# Designing a minibinder for a PTS glucose-specific IIA component

The target is the PTS system glucose-specific IIA component from Bacillota.

Target sequence: MFKMFKKKESDYNVYSPVDGEAMLLEEVNDQVFSTKMMGEGVGFKLKSGEVCSPCDGKITLIAPTKHAFGIEADNGMEILVHIGLDTVELGGKGFEVLQQPGTRVTKGTAIIRVDLAFMEANNVDLITPMIVTNAIPFALEDNVIGNEVSKGETLIIHKEK

Starting binder: MTERQREQRRILIELGREAFAVGRQNPELYDEAFALFDERVAEYAGDPELREFYAQVRRRAADFRELAQ

A model of the two together, with the target as the first chain:
Amino acid sequence: MFKMFKKKESDYNVYSPVDGEAMLLEEVNDQVFSTKMMGEGVGFKLKSGEVCSPCDGKITLIAPTKHAFGIEADNGMEILVHIGLDTVELGGKGFEVLQQPGTRVTKGTAIIRVDLAFMEANNVDLITPMIVTNAIPFALEDNVIGNEVSKGETLIIHKEK
Amino acid sequence: MTERQREQRRILIELGREAFAVGRQNPELYDEAFALFDERVAEYAGDPELREFYAQVRRRAADFRELAQ
Repeated sequence: MFKMFKKKESDYNVYSPVDGEAMLLEEVNDQVFSTKMMGEGVGFKLKSGEVCSPCDGKITLIAPTKHAFGIEADNGMEILVHIGLDTVELGGKGFEVLQQPGTRVTKGTAIIRVDLAFMEANNVDLITPMIVTNAIPFALEDNVIGNEVSKGETLIIHKEK
Repeated sequence: MTERQREQRRILIELGREAFAVGRQNPELYDEAFALFDERVAEYAGDPELREFYAQVRRRAADFRELAQ
């Protein structure tokens, strides 16, 4: 088991955590994300309320305010999915946690459900950054930015060649 | 934006990246990392655009403090 780390080349695939539209991280209207202060990544506009694991891995954290989760991917990436902007201020309202920290998940497993009607009623910005926080290099999949993505299915990130 | 403002912005980004990295790797030093960040950025407090950027960084520092625990 421990000597079988040869998966890094094929395991760098990271999929969309949402149904929605992919956007450049640089275009997210939050300078901490857009200047990559938290790391490189991709932004998403949400079209549905399920936010899922983008990869096979283990949940390392769920925010106490339920607006973010972290995954340790099998490929060694540490991935943060931050649902919406300024959403810590909601204090957990509008979010439902579906998995527990420490749980092993596969890509497409729903982790947090978002009450879209609640978010709309409260004028919440649901732009959702997905960040690789441990500086592992990667490449964006061609033609993904600006296009529709499907949770757990659309390839977003792959191993840098 | 002036060349001076661009340089100051690059410095703030680098300081913020350092503070977040320290806090992520050492949760017990989280508040200290951002206290040092505050001290280092005090020199730029007079520029309205940099002040707004600083406010966003501190808001995210509060956000991510709960994630670091």

Every structure and change in binding described here is computed, not measured.

## Round 1

Q: The template, our best design so far, is the starting binder. In its third helix, F53 rests on target Q31 and M37, while R60 forms salt bridges with target D30 and D86 and touches V32 and F33. Is F53T+R60L predicted to make it stick better?

A: No, predicted binding is far worse. T53 hydrogen-bonds to target Q31 but leaves M37, and L60 keeps only the nonpolar contacts. Lost packing and lost charge pairing may both contribute.

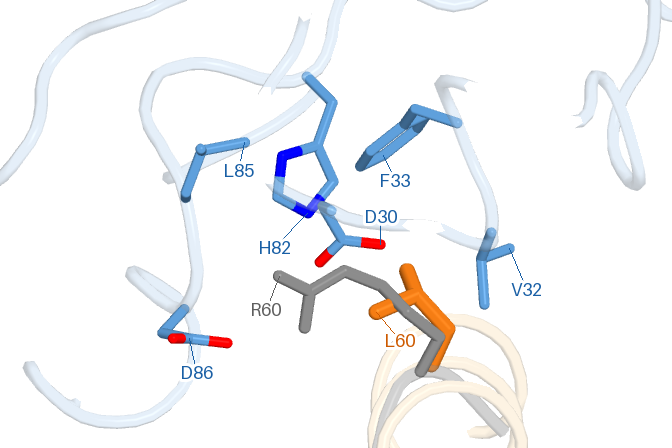
R60L near target D30 and D86, with the old side chain gray, the new one orange and target residues blue. Here and below, any dashes link polar atoms that lie close in one sampled model; the description keeps to bonds found in a majority of the models.

## Round 2

Q: Binder R59 pairs with target D86, and R60 with D30 and D86. Which way does R59K+R60E shift predicted affinity?

A: Sharply downward. K59 keeps its salt bridge, but E60 puts a negative charge beside both target aspartates. Repulsion is the likely cause.

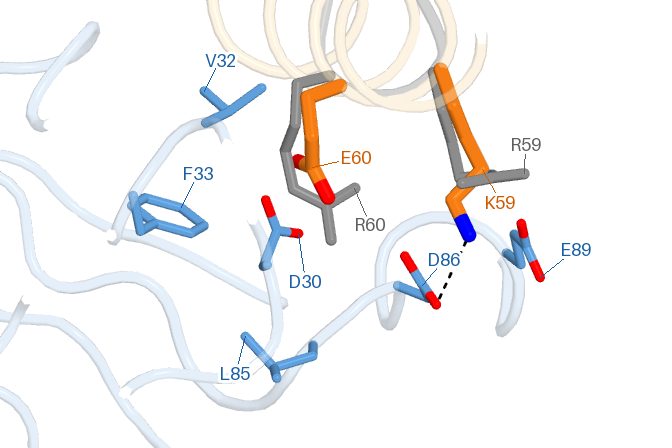
R59K and R60E near target D30 and D86.

## Round 3

Q: Binder D63 hydrogen-bonds to target H67 and H82 and touches V88; binder L67 sits on target L61, A63 and A68. Would D63E+L67M be preferred over the template?

A: Yes, it is predicted to bind better and becomes the template. The longer E63 keeps the hydrogen bonds and also leans against target H67. M67 retains target A63 and A68 but leaves L61. Extra reach may help, though neither edit can be credited alone.

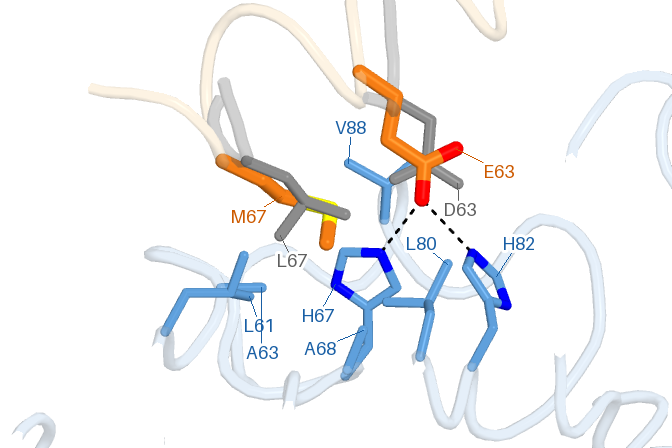
D63E and L67M near target L61, A63, H67, A68 and H82.

## Round 4

Q: F20, in the binder's first helix, covers target V32, M37 and M38, while binder E66 grazes target P64. Would switching to F20M+E66D improve our hit?

A: No, the prediction is a large setback. M20 loses target V32, and D66 still only grazes P64. This hydrophobic patch probably favors a broad, rigid ring over a flexible chain.

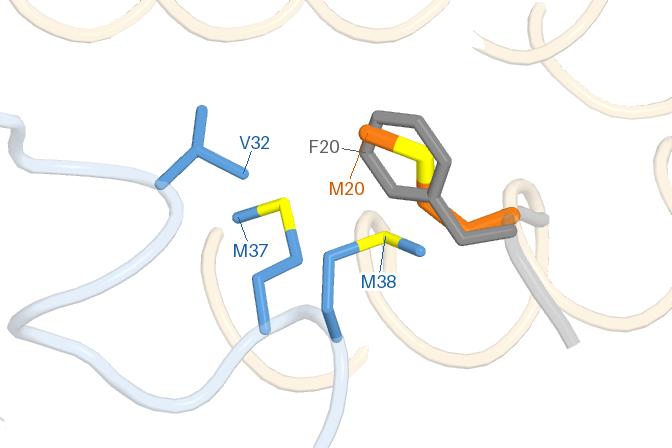
F20M beside target V32, M37 and M38.

## Round 5

Q: Binder E52 has no steady contact, V57 touches target M37, and R60 pairs with target D30 and D86 beside V32. What does E52A+V57T+R60Y do to binding?

A: It weakens predicted binding. Y60 trades the salt bridges for a hydrogen bond to target D30 and packing on D30, V32 and F33. A52 makes no contact, T57 stays on target M37, and binder Q56 shifts a hydrogen bond from target Q31 to D30. Polar threonine against methionine may be costly, but the edits cannot be separated.

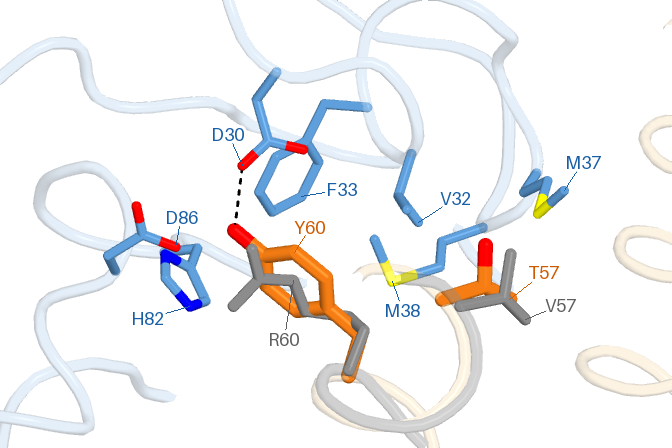
V57T and R60Y near target D30, V32, F33 and M37.

## Round 6

Q: Binder R17 hydrogen-bonds to the target's K36 backbone and touches M37. F20 covers the hydrophobic patch, R60 meets the aspartates, and E63 the histidines. Does R17W+F20E+R60E+E63Q strengthen or weaken the complex?

A: It weakens the modelled complex greatly, leaving no reliable pose to read contacts from. Acids facing both the hydrophobic patch and the target's aspartates are plausible causes.

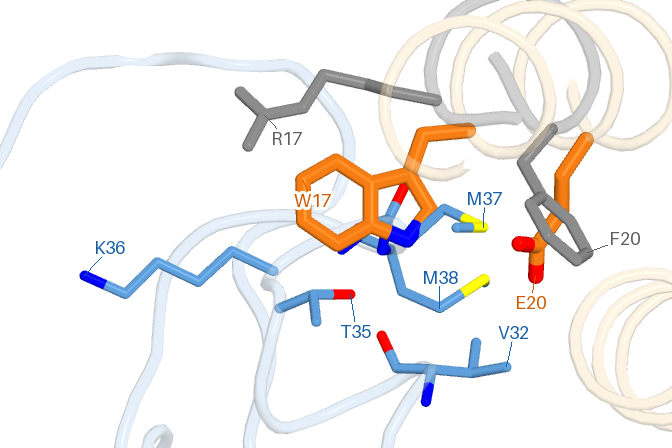
R17W and F20E, laid onto the template's pose, near target K36, M37 and M38.

## Round 7

Q: Binder F20 lies on target V32, M37 and M38, and R60 pairs with target D30 and D86. Should F20I+R60F make the binder stick better?

A: No, predicted binding is much worse. I20 loses target V32, and binder F64 leaves target H82. F60 packs against target V32, F33 and M38 but offers the aspartates no polar partner. Both the smaller residue at 20 and that missing partner may matter.

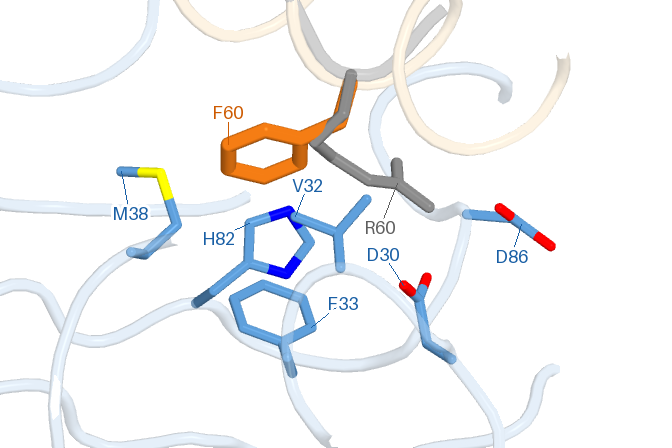
R60F among target D30, V32, F33, M38 and D86.

## Round 8

Q: Binder A21 and A45, in the first and second helices, have no steady contacts, while R60 holds its salt bridges to target D30 and D86. Which way does A21L+A45L+R60Y move predicted affinity?

A: Upward, and this becomes the template. L21 reaches target loop residues N134 and A135, while L45 makes no contact. Y60 hydrogen-bonds to target D30 and packs on D30, V32, F33 and M38. Binder R24 gains a salt bridge to target E78, and target V32 now meets binder F53 instead of F20. Since R60Y also appears in round 5's setback, its companions evidently matter; L21's added surface may be the difference.

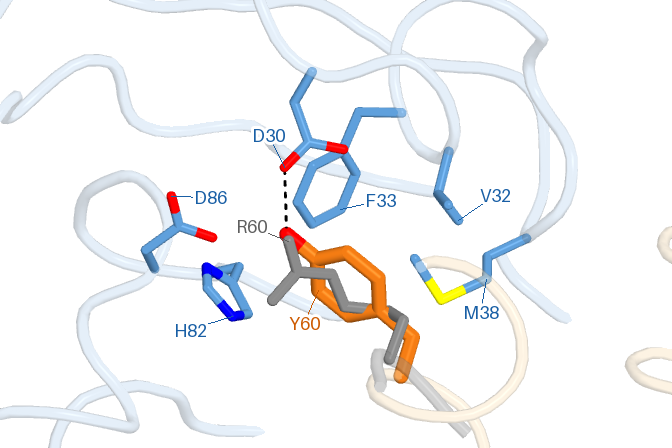
R60Y beside target D30, V32, F33 and M38.

## Round 9

Q: Binder R10 and Y30 have no steady contacts. R24 pairs with target E78 and hydrogen-bonds to T133, and binder F64 rests on target M38, L80 and H82. Would R10E+R24F+Y30W+F64M be preferred over the template?

A: Yes, it is expected to bind better, and all these edits carry forward. F24 exchanges polar bonds for packing on target M38 and T133. M64 keeps target M38 and L80 but leaves H82, and binder M67 gains target F69. E10 and W30 make no steady contact. A better hydrophobic fit around target M38 is one possible explanation.

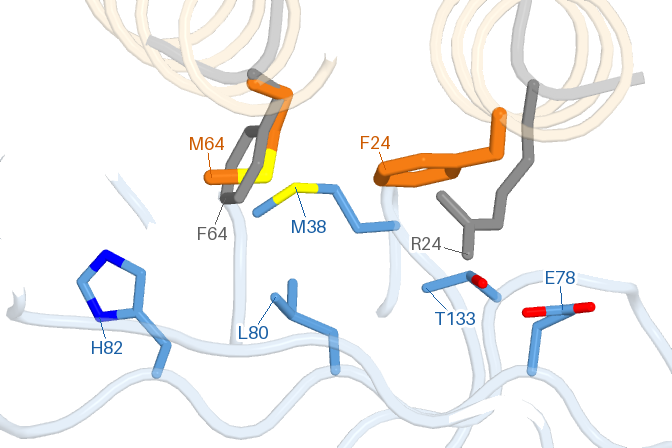
R24F and F64M near target M38, E78, L80 and T133.

## Round 10

Q: Binder F20 touches target M37 and M38, E63 bonds to target H67 and H82, and M64 lies on target M38 and L80. Would switching to F20L+E63D+M64N improve our hit?

A: No, it is a major predicted setback, with no dependable pose. Removing a ring and placing a polar amide on nonpolar surface probably undermine the packing around target M38.

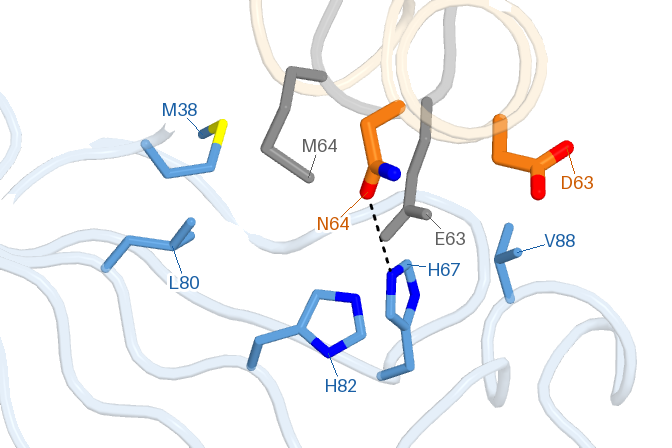
E63D and M64N near target M38, H67, L80 and H82.

## Round 11

Q: Binder I13 touches target T35 and M37, Y60 bonds to target D30 and covers V32, F33 and M38, and E63 engages the target histidines. What does I13R+Y60R+E63D do to binding?

A: It weakens predicted binding. R13 keeps its packing and bonds to the target's T35 backbone, which binder R17 releases. R60 pairs with target D30 and bonds to H82 and the L85 backbone. D63 loses the histidines, and binder M64 leaves target L80. The new polar bonds apparently fail to offset the losses.

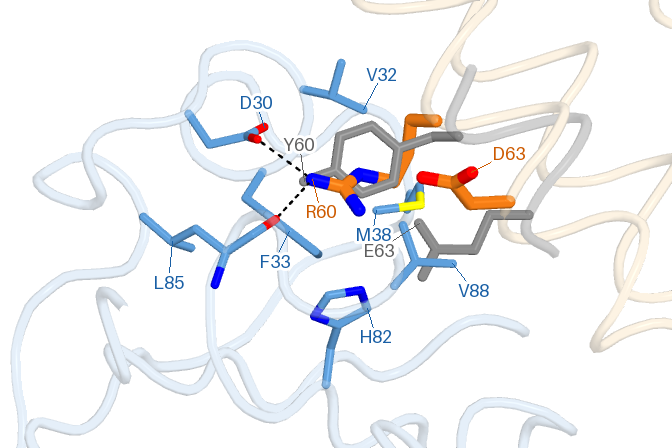
Y60R and E63D near target D30, H82, L85 and V88.

## Round 12

Q: Binder R17 bonds to the target backbone at T35 and K36. F20 covers target M37 and M38, L21 meets N134 and A135, and F53 spans Q31, V32, T35 and M37. Does R17Y+F20L+L21G+F53T strengthen or weaken the complex?

A: It is predicted to weaken it severely, and no trustworthy pose emerges. Much of the cover over target M37 is probably lost, and glycine may also destabilize the first helix.

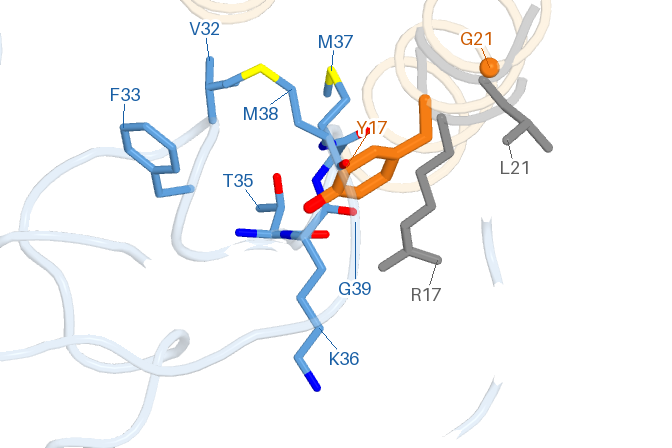
R17Y and L21G, laid onto the template's pose, near target T35, K36, M37 and M38.

## Round 13

Q: Binder L21 meets target N134 and A135, F53 spans target Q31, V32, T35 and M37, E63 bonds to the target histidines, and E66 grazes target P64. Is L21H+F53N+E63V+E66Q expected to stick better?

A: No, far worse. On the target, H21 only brushes A135, N53 keeps just Q31, and V63 just V88, although Q66 settles against P64. Lost hydrophobic cover, especially at binder position 53, is a likely contributor.

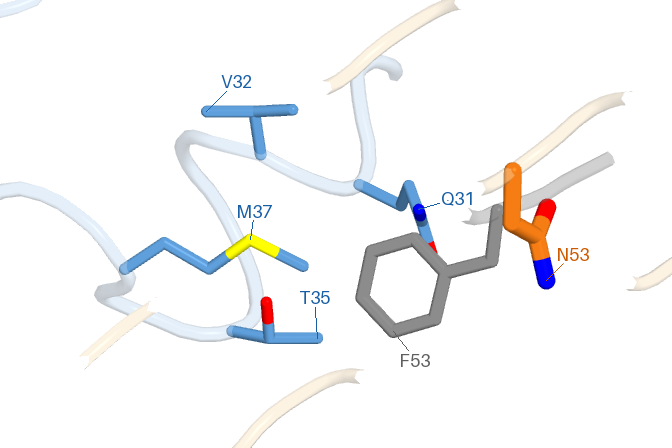
F53N beside target Q31, V32, T35 and M37.

## Round 14

Q: Binder F53 and V57 both touch target M37, E63 bonds to target H67 and H82, and M67 covers target L61, A63, A68, F69 and L80. Which way does F53R+V57I+E63K+M67L shift predicted affinity?

A: Steeply downward, with no convincing pose. A charge replacing the ring at 53 and a charge reversal at 63 are both suspects.

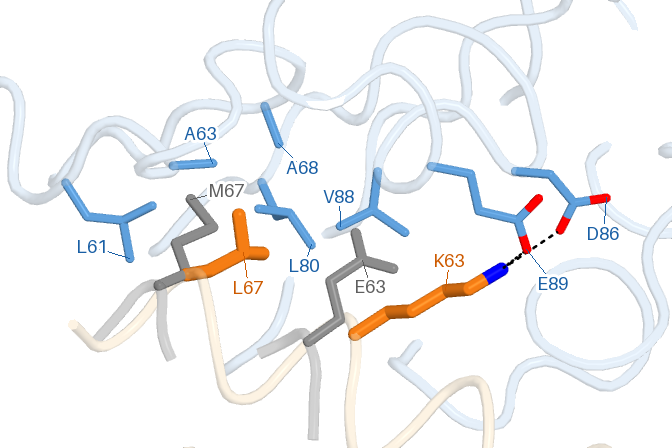
E63K and M67L near target L61, A63, A68, L80 and V88.

## Round 15

Q: Binder E63 bonds to target H67 and H82 and touches V88, while binder A68 grazes target L61. Would E63D+A68T be preferred over the template?

A: No; neither is predicted to bind appreciably better, so the template stays. D63 keeps only target V88, and T68 still grazes L61. Binder R17 loses its bond to target K36, and M64 leaves target L80. These losses do not explain the even result, which suggests the histidine bonds are dispensable here and E63D is not the main problem in rounds 10 and 11.

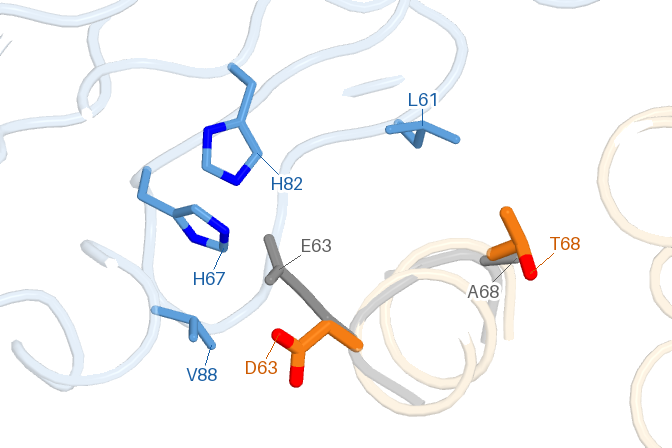
E63D and A68T near target L61, H67, H82 and V88.

## Round 16

Q: Along the binder's first helix, R17 bonds to the target's T35 and K36 backbone, F20 covers target M37 and M38, and L21 and Q25 touch target N134. Would switching to R17I+F20L+L21V+Q25R improve our hit?

A: No, the prediction is a large setback without a reliable pose. Isoleucine cannot make arginine's side-chain hydrogen bonds, and smaller residues at 20 and 21 probably loosen the packing.

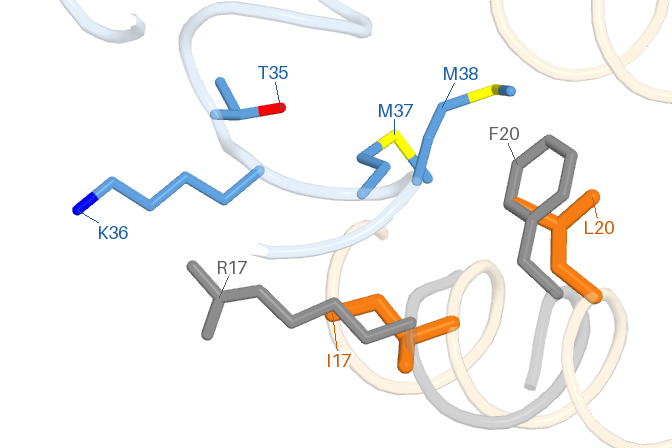
R17I and F20L near target T35, K36, M37 and M38.

## Round 17

Q: Binder F24 rests on target M38 and T133, and Y60 bonds to target D30 while covering V32, F33 and M38. What does F24L+Y60E do to binding?

A: It weakens predicted binding. L24 leaves target M38, and E60 keeps only V32 while sitting near D30 and D86. Binder M67 also loses target F69 and L80. Repulsion and thinner packing probably combine.

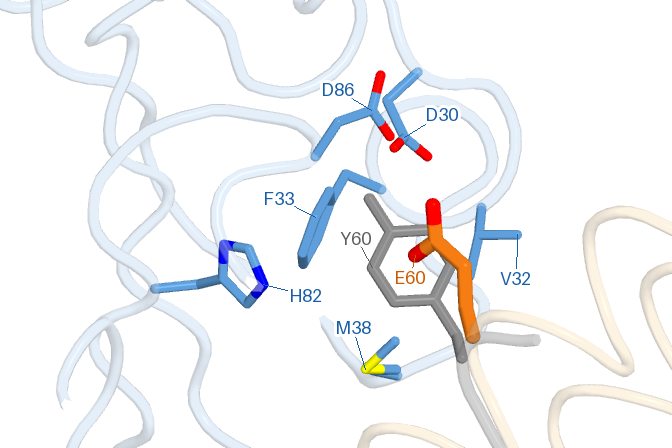
Y60E near target D30, V32 and D86.

## What this target wants

The best design comes from round 9 and carries R10E+A21L+R24F+Y30W+A45L+R60Y+D63E+F64M+L67M. It is predicted to bind far better than the start, with a confidently modelled interface.

Final binder: MTERQREQREILIELGREAFLVGFQNPELWDEAFALFDERVAEYLGDPELREFYAQVRRYAAEMREMAQ

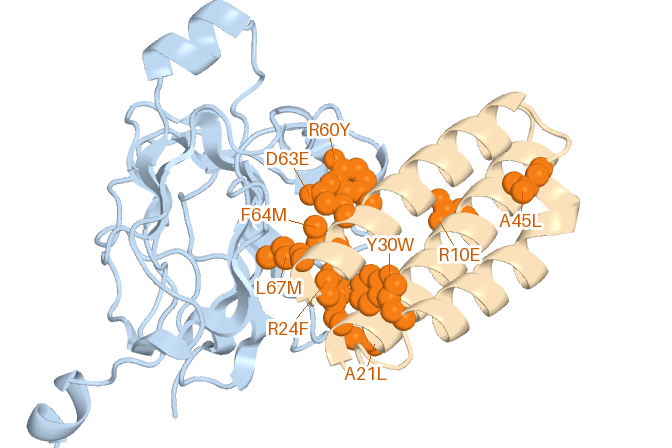
The final complex, with the target pale blue, the binder pale orange and side chains that differ from the start as orange spheres.

The predictions favor hydrophobic cover over target V32, M37 and M38, supplied by the binder's first and third helices. Binder F20 and F53 appear central: every variant replacing either fares far worse, though always alongside other edits. Binder I13 and V57 add packing on target M37, while L21 and F24 extend the interface to the target's T133 to A135 loop. Methionines at binder positions 64 and 67 suit the nonpolar surface around target L80.

Among polar contacts, the predictions favor keeping binder R17 against the target's T35 and K36 backbone, with R9 and Q56 bonding to target Q31. Binder position 60 suits a side chain that both packs and donates a hydrogen bond to target D30, as tyrosine or arginine can. Position 63 appears to accept either glutamate or aspartate.

They disfavor an acid or a purely nonpolar residue at binder position 60, smaller or polar replacements for the rings at 20 and 53, and polar groups pressed against the target's methionines.